# Mutating an antibody Fv against a WYL domain-containing protein

The target is a WYL domain-containing protein from Gemmatimonadaceae.

Target sequence: MNIAICDAIRARRLLRFSYGGYERIVEPHYYGVNTAGHEAVSGWLVGGWSASEPEPGWRMFLVDAMSDVAATADSFEGPREGYNANDPHFVRVYCQLET

Starting Fv, with heavy chain (HC) and light chain (LC) each numbered sequentially: VH: EVKLEESGGGLVQPGRSMKLSCVASGFTFSSVFMNWVRQSPEKGLEWIAQILRGSPNQETYYSDSVKGRFTISRDDSKSSVYLQMKNLRSEDMGIYYCTWRNSSRSNWGQGTSVTVSS VL: DVVMTQTPLSLPVSLGDQASISCRSSQSLQLSGGLTLLHWYLQKPGQSPKLLIHRLSNRASGVPDRFSGSGSGTDFTLKISRVEAEDLGVYFCSQSVQIQVTFGGGTKLELK

Folding the sequences together gives this model.
Amino acid sequence: MNIAICDAIRARRLLRFSYGGYERIVEPHYYGVNTAGHEAVSGWLVGGWSASEPEPGWRMFLVDAMSDVAATADSFEGPREGYNANDPHFVRVYCQLET
Amino acid sequence: EVKLEESGGGLVQPGRSMKLSCVASGFTFSSVFMNWVRQSPEKGLEWIAQILRGSPNQETYYSDSVKGRFTISRDDSKSSVYLQMKNLRSEDMGIYYCTWRNSSRSNWGQGTSVTVSS
Amino acid sequence: DVVMTQTPLSLPVSLGDQASISCRSSQSLQLSGGLTLLHWYLQKPGQSPKLLIHRLSNRASGVPDRFSGSGSGTDFTLKISRVEAEDLGVYFCSQSVQIQVTFGGGTKLELK
């Protein structure tokens, strides 16, 4: 369990990390063990500043594939549309956004 | 209307203790994290401490300049945040603000003055 | 910690002048997706600081369009196209890339 991810969720802070060769900026909403047994973060990928960027939206990130995980002091308004407090993709919850 | 009102400042001798308070109104206090920021002529604005919102585990963060000497706490039933300052030094002198912000807005109290002199 | 350096320390102006305030950071404040976590505050005499510009160029609610923020990487500028009396005070830049929020030393905008 990565405490920095839980702290970012509790404080509603933007989380930054490297994943798949790209820097990711995410609004982390849900952190735990998914149905495949992998530690994962569900969050809203912040994007859409240019036409060539992926659209913003929900993503699941496998923690084993993250590197350089750090929170910012900048916050987000949450939860995003589509947030499920009982997310069926997870079998165990470490931290989630409280509403 | 959001309102933050600090109190508890004043004159204190080096090495002594002081507790600051901040009372909030106009928003759901338990749903935000709170900060203390101080302002001095020598160092300008400095972030000091943060306390996360009310959950069973209200995590706290401190700047290195005050870690081990200052303690931030909150009482959600009184809509209040506190800063317990121990072993005060001359470099702790300044105006102390309680603050919170989201991505597009910030809210600061008027500040309470702390003077550290012998 | 990210060091924020402002210039000038004092900026004397006449009303109606254009003003330009510089802020430099010791590390890049620019993140992927065009996000830059650089903010500007104005502290008017006798008041606490108030948010003026957030995330590089976004004016806070009620801030007039004569204020604009720009920059990239480590170099940032706040511009006031026509200074008015209510604009006088001390301007601070701030970064929120790290949990340890840091501020510039301030630039005092004052009448000549």

All structures and outcomes here come from computational prediction and assessment of the binding interface, not from measurement.

## Variant 1: HC p.Ser31Lys

HC Ser31, in CDR-H1, makes no consistent contact with the target. Replacing it with lysine raises predicted affinity over the starting design, and this variant becomes the current lead.

The lysine only grazes target Thr99, the last residue of the chain. A long, positive side chain may suit the acidic end of the target, but so faint a contact does not establish the reason.

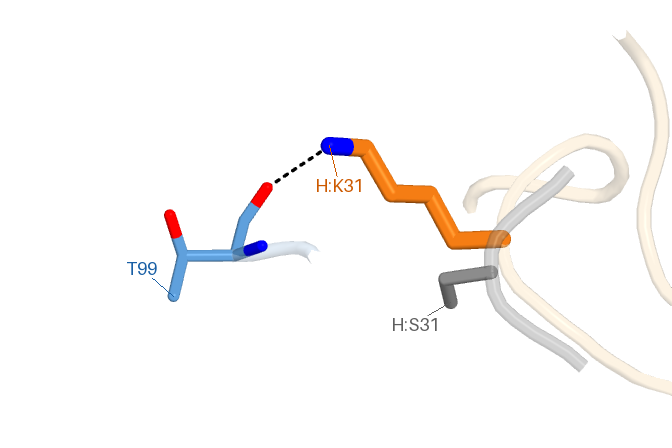
HC p.Ser31Lys near target Thr99, with the old side chain in gray, the new one in orange and the target in blue. The close-ups each come from a single predicted structure, whose polar contacts are dashed; a bond that most other predictions lack is treated as absent in the text.

## Variant 2: LC p.Ser32Asp

LC Ser32, in CDR-L1, lies against target Glu23 and hydrogen-bonds to its backbone and side chain. With aspartate here, predicted affinity falls, so the current lead keeps serine.

Aspartate retains only the bond to the Glu23 backbone. Elsewhere, LC Leu35 meets target Ile25, while LC Ser96 loses its backbone hydrogen bond to target Asp74. A carboxylate is probably a poor replacement for a hydroxyl beside a glutamate, since it brings like charge and cannot donate a hydrogen bond.

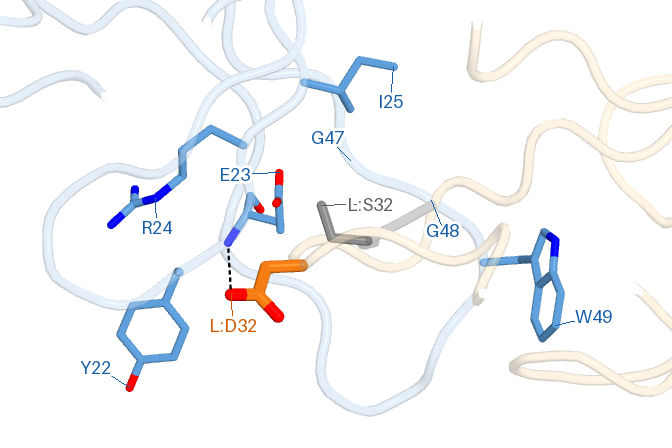
LC p.Ser32Asp with target Glu23, Ile25, Trp49 and their neighbors.

## Variant 3: HC p.Ser104Phe

HC Ser104, in CDR-H3, just brushes target Glu77. Phenylalanine leaves predicted affinity essentially unchanged and is not adopted.

The ring finds no lasting partner. HC Ser103 gains a backbone hydrogen bond to target Glu77 as HC Asn102 loses its own bond to that residue, and LC Leu35 comes against target Val46. These shifts appear to balance out.

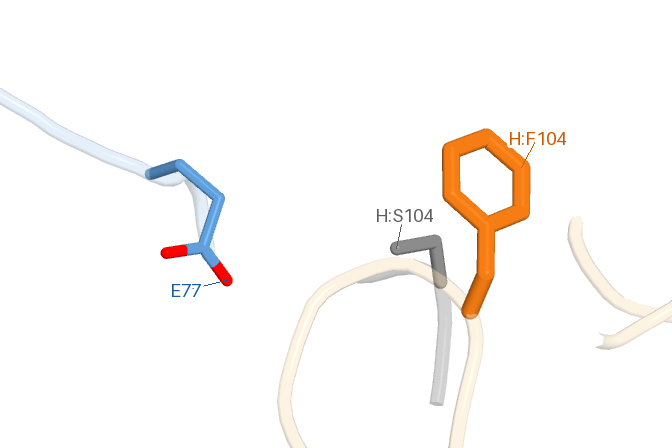
HC p.Ser104Phe near target Glu77.

## Variant 4: HC p.Ser103Arg

HC Ser103, also in CDR-H3, makes glancing contact with the target loop residues Ser75 and Glu77. Predicted affinity holds about level when it becomes arginine, and the current lead stands.

The arginine sits near the like charge of target Arg80, and HC Arg101 loses its salt bridge to target Asp74. Both changes look unfavorable, so the contacts do not explain the neutral result.

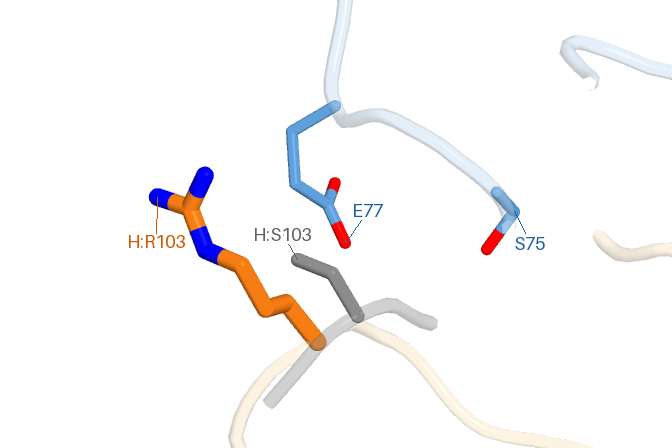
HC p.Ser103Arg beside target Ser75 and Glu77.

## Variant 5: LC p.Ser96Glu

LC Ser96, in CDR-L3, nestles against target Ala73 and Asp74. It pairs backbone to backbone with both, and its hydroxyl hydrogen-bonds to Asp74. Mutation to glutamate makes predicted affinity fall sharply, and serine stays.

The complex can no longer be modelled reliably, so the new contacts are unknown. Glutamate is probably too long for such a close approach, and it would put a negative charge where Asp74 had a hydrogen-bond donor.

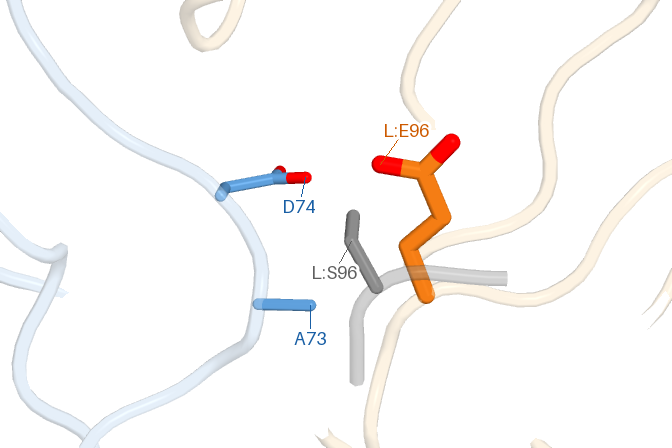
LC p.Ser96Glu with target Ala73 and Asp74.

## Variant 6: LC p.Gly33Asn

LC Gly33, in CDR-L1, skims the target's Gly47 and Gly48. Asparagine at this position brings a steep fall in predicted affinity and is discarded.

The prediction gives no dependable placement for this Fv. Adding a side chain may disturb the way CDR-L1 fits while LC Ser32 holds it against target Glu23. One substitution cannot show whether the difficulty is specific to asparagine or depends on its neighbors.

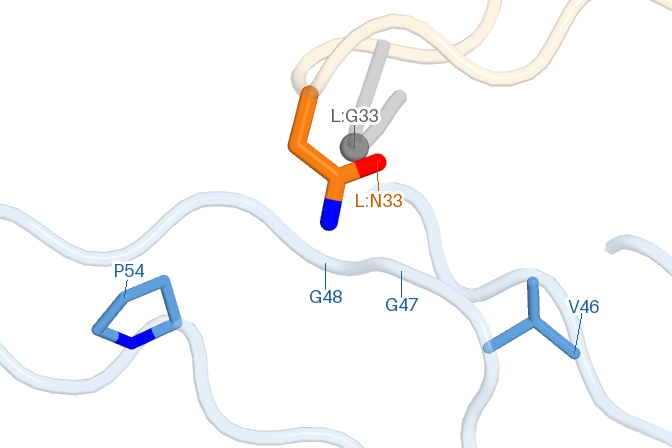
LC p.Gly33Asn superimposed on the current lead's pose, near target Val46, Gly47, Gly48 and Pro54.

## Variant 7: HC p.Phe33Trp / LC p.Ser32Val

HC Phe33, in CDR-H1, rests on target Ala11 and Arg12 and becomes tryptophan. LC Ser32, the hydrogen-bonding partner of target Glu23, becomes valine. Predicted affinity falls far below that of the current lead, and neither mutation is kept.

No trustworthy binding arrangement emerges. The larger ring might crowd the target helix at Ala11, and valine lacks the hydroxyl that serine offers Glu23. Either mutation, or both, could be responsible.

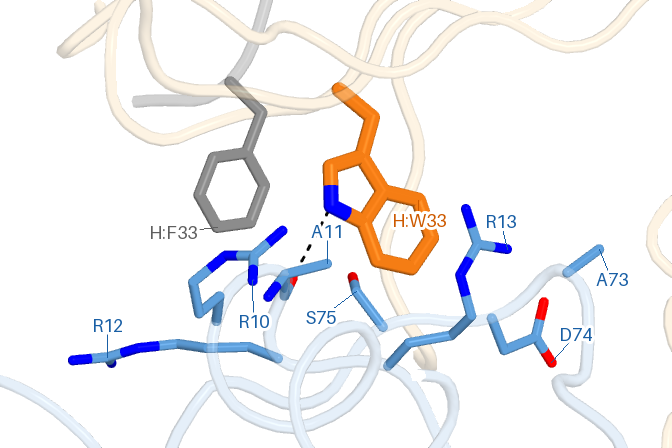
HC p.Phe33Trp with target Arg10 to Arg13 and Ala73 to Ser75.

## Variant 8: HC p.Arg53Val / LC p.Ile99Val

HC Arg53, in CDR-H2, forms a salt bridge with target Glu98 and hydrogen-bonds to its backbone, but also lies near the positive target Arg12. LC Ile99, in CDR-L3, leans on target Arg13 and Ala71. Changing both to valine makes no appreciable difference to predicted affinity, so the current lead remains.

HC Val53 touches target Arg10, which also gains a hydrogen bond from the backbone of HC Asn57. LC Val99 still meets Arg13 but no longer reaches Ala71. The new contacts and the relief of charge repulsion may offset what is lost.

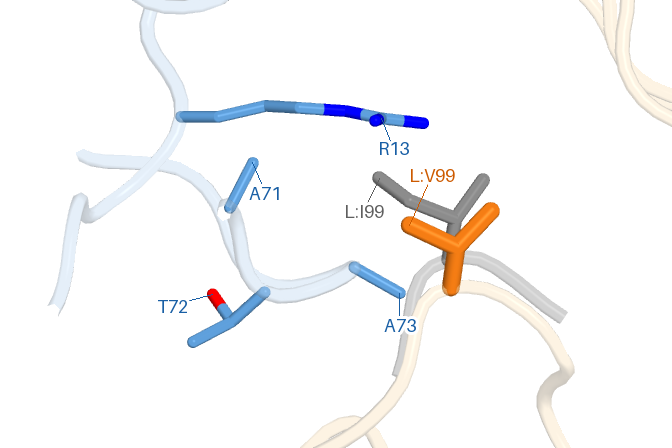
LC p.Ile99Val with target Arg13, Ala71, Thr72 and Ala73.

## Variant 9: HC p.Asn102Phe

HC Asn102, in CDR-H3, sits against target Glu77 and hydrogen-bonds to it. With phenylalanine in its place, predicted affinity is much the same, and the mutation is left behind.

The ring contacts target Arg12 and Glu77. HC Ser103 also settles against Glu77, and LC Leu35 against target Val46. The added packing seems only to compensate for the missing hydrogen bond.

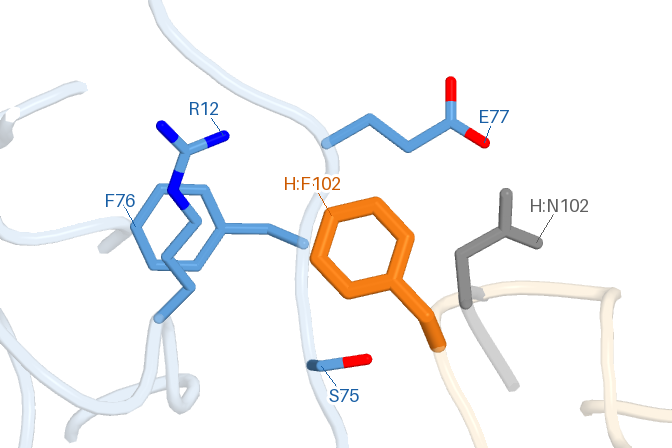
HC p.Asn102Phe among target Arg12, Ser75, Phe76 and Glu77.

## Variant 10: HC p.Phe33Asn

HC Phe33, whose ring covers target Ala11 and Arg12, is exchanged for the smaller, polar asparagine. Predicted affinity rises, and the mutation joins HC p.Ser31Lys in the current lead.

Asparagine stays in contact with Ala11. HC Glu59 now lies against target Asp7, and HC Ser103 hydrogen-bonds to target Glu77. Less bulk may let the surrounding loops seat better. That reading fits the fall with tryptophan in variant 7, although a second mutation clouds the comparison.

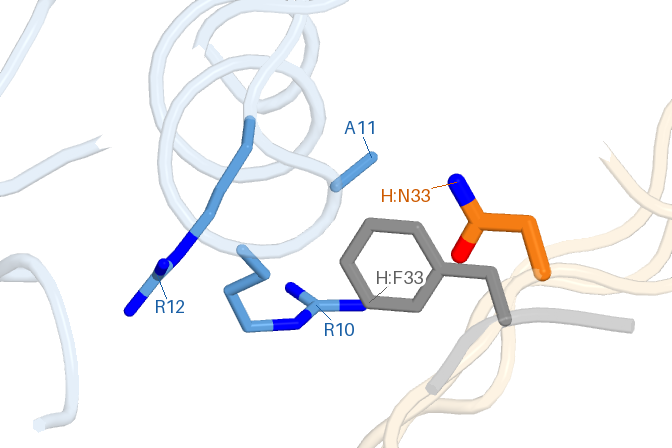
HC p.Phe33Asn beside target Arg10, Ala11 and Arg12.

## Variant 11: HC p.Leu52Met

In the current lead, HC Leu52 of CDR-H2 touches Asp7 and Ala11 on the target helix. Predicted affinity falls on substituting methionine, so leucine is retained.

Methionine reaches the same residues, but its neighbors lose ground. HC Glu59 no longer rests on target Asp7, and the framework residue HC Tyr61 loses its hydrogen bond to Asp7 and its contact with target Arg13. The longer side chain may hold this part of the Fv away from the helix.

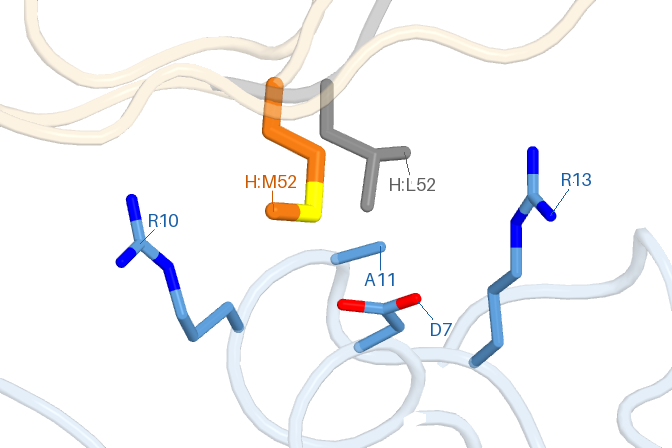
HC p.Leu52Met with target Asp7, Arg10, Ala11 and Arg13.

## Variant 12: LC p.Leu35Thr / LC p.Leu37Tyr

Both mutations lie in CDR-L1. LC Leu35, which contacts target Val46, becomes threonine, while LC Leu37, which lies against target Thr72 and Asp74, becomes tyrosine. The result is a large fall in predicted affinity, and the pair is dropped.

The modelled complex is too uncertain to yield contacts. Threonine offers Val46 less nonpolar surface, and tyrosine may be too large for the space beside Asp74, but their effects cannot be separated.

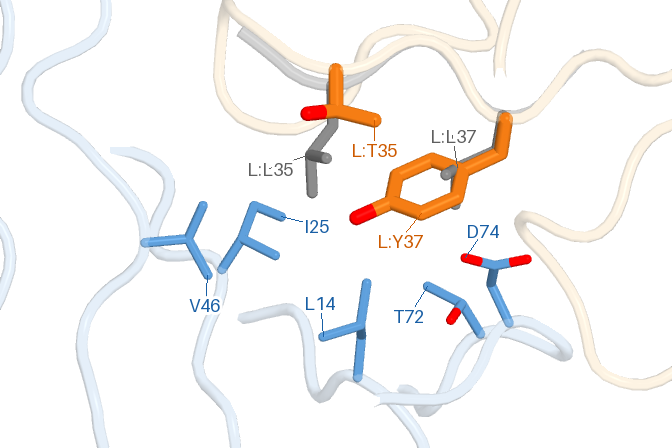
LC p.Leu35Thr / LC p.Leu37Tyr superimposed on the current lead's pose, with target Leu14, Ile25, Val46, Thr72 and Asp74.

## Variant 13: HC p.Leu52Gly

Glycine removes the side chain with which HC Leu52 touches target Asp7 and Ala11. Predicted affinity rises, making this variant the current lead.

Glycine itself has only marginal contact with target Arg13, while HC Arg53 comes to rest on target Arg12. HC Tyr61 loses the same interactions as in the methionine variant, so those losses alone cannot explain that earlier fall. HC Ser103 also gives up a backbone hydrogen bond to target Ser75. The contacts account poorly for the gain, but both substitutions are consistent with CDR-H2 benefiting from more room or flexibility beside the helix.

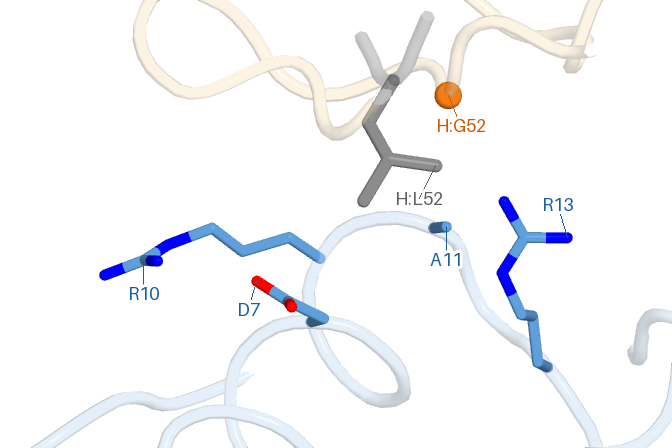
HC p.Leu52Gly with target Asp7, Arg10, Ala11 and Arg13.

## Variant 14: LC p.Ser32Leu / LC p.Gly33Glu

LC Ser32, hydrogen-bonded to target Glu23, becomes leucine. LC Gly33, in light contact with target Gly47, Gly48 and Trp49, becomes glutamate. Together they raise predicted affinity, and both enter the current lead.

Leucine gives up Glu23 for a largely hydrophobic patch of target Ile25, Val46 and Trp49, and also touches target Glu53. The new glutamate lies along target Trp49 and Ser50, and its backbone hydrogen-bonds to Glu53. CDR-L1 appears to trade a polar attachment for broader packing. This different seating could explain why glutamate is accepted where asparagine alone is not, though neither mutation can be credited separately.

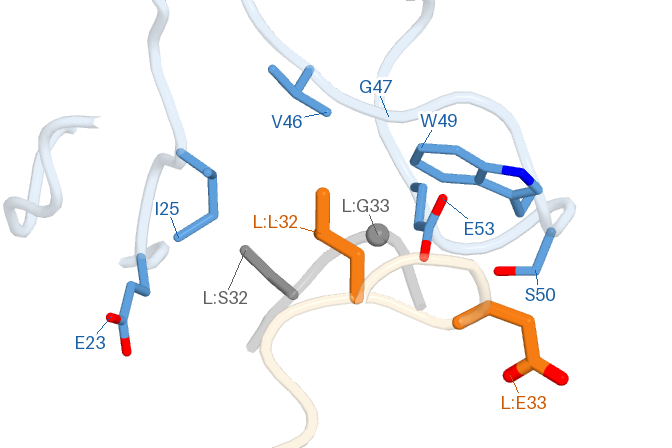
LC p.Ser32Leu / LC p.Gly33Glu among target Glu23, Ile25, Val46, Trp49, Ser50 and Glu53.

## Variant 15: LC p.Ile99Phe

LC Ile99, in contact with target Arg13 and Ala71, is enlarged to phenylalanine. Predicted affinity falls steeply, and isoleucine stays.

The ring keeps both partners, while HC Tyr61 regains target Arg13 and LC Leu37 reaches target Leu14. However, LC Leu32 loses target Val46 and Trp49, and LC Glu33 loses target Ser50. Extra bulk in CDR-L3 may shift the Fv enough to lift CDR-L1 off its patch, which would fit the tolerance of the smaller valine in variant 8.

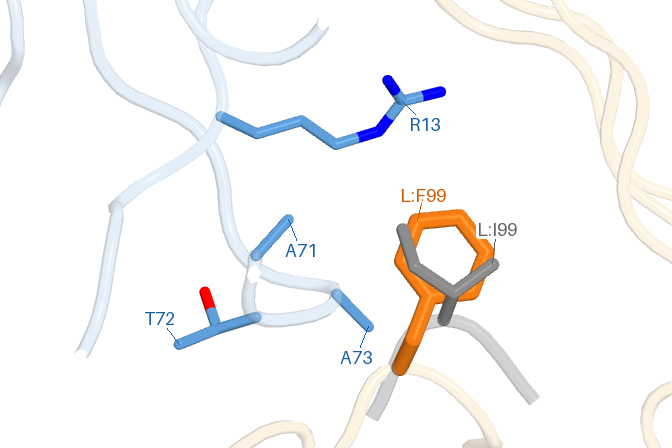
LC p.Ile99Phe with target Arg13, Ala71, Thr72 and Ala73.

## HC p.Ser31Lys / HC p.Phe33Asn / HC p.Leu52Gly / LC p.Ser32Leu / LC p.Gly33Glu

Variant 14, which carries these five mutations, is the best design overall. Its predicted affinity is far above that of the starting Fv, and its interface is modelled with confidence.

Final sequence: VH: EVKLEESGGGLVQPGRSMKLSCVASGFTFSKVNMNWVRQSPEKGLEWIAQIGRGSPNQETYYSDSVKGRFTISRDDSKSSVYLQMKNLRSEDMGIYYCTWRNSSRSNWGQGTSVTVSS VL: DVVMTQTPLSLPVSLGDQASISCRSSQSLQLLEGLTLLHWYLQKPGQSPKLLIHRLSNRASGVPDRFSGSGSGTDFTLKISRVEAEDLGVYFCSQSVQIQVTFGGGTKLELK

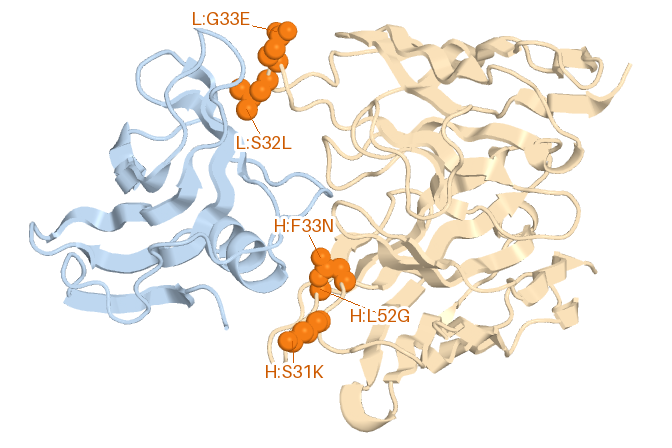
The whole final complex, with the target in pale blue, the Fv in pale orange and the side chains that differ from the start as orange spheres.

## What the predictions favor against this target

At the target loop from Ala71 to Ser75, the predictions favor a close fit around Asp74. LC Ser96 supplies a small hydrogen-bond donor, and HC Arg101 and LC Arg55 supply salt bridges, although the HC bridge is lost in one variant without a net penalty. The aliphatic LC Leu37 and LC Ile99 complete the packing.

At target Ile25, Val46 and Trp49, they favor nonpolar contact from CDR-L1. LC Leu31 lies on Ile25, and the pair LC Leu32 and Glu33 extends the interface across Trp49 to target Glu53.

Facing the target helix, they favor small residues. In the final model, HC Asn33 hydrogen-bonds to the backbone of target Ala11 and HC Gly52 leaves room, while the polar HC Gln50 and acidic HC Glu59 engage target Arg13. Lysine is preferred to serine at the peripheral HC position 31.

The predictions argue against glutamate at LC 96, an aromatic ring at LC 99, methionine at HC 52, and lone changes to aspartate at LC 32 or asparagine at LC 33. They also disfavor the pairs HC p.Phe33Trp / LC p.Ser32Val and LC p.Leu35Thr / LC p.Leu37Tyr. The larger side chains tried at HC 102 to 104 bring no predicted benefit, so added bulk appears to pay only where it meets the hydrophobic patch opposite CDR-L1.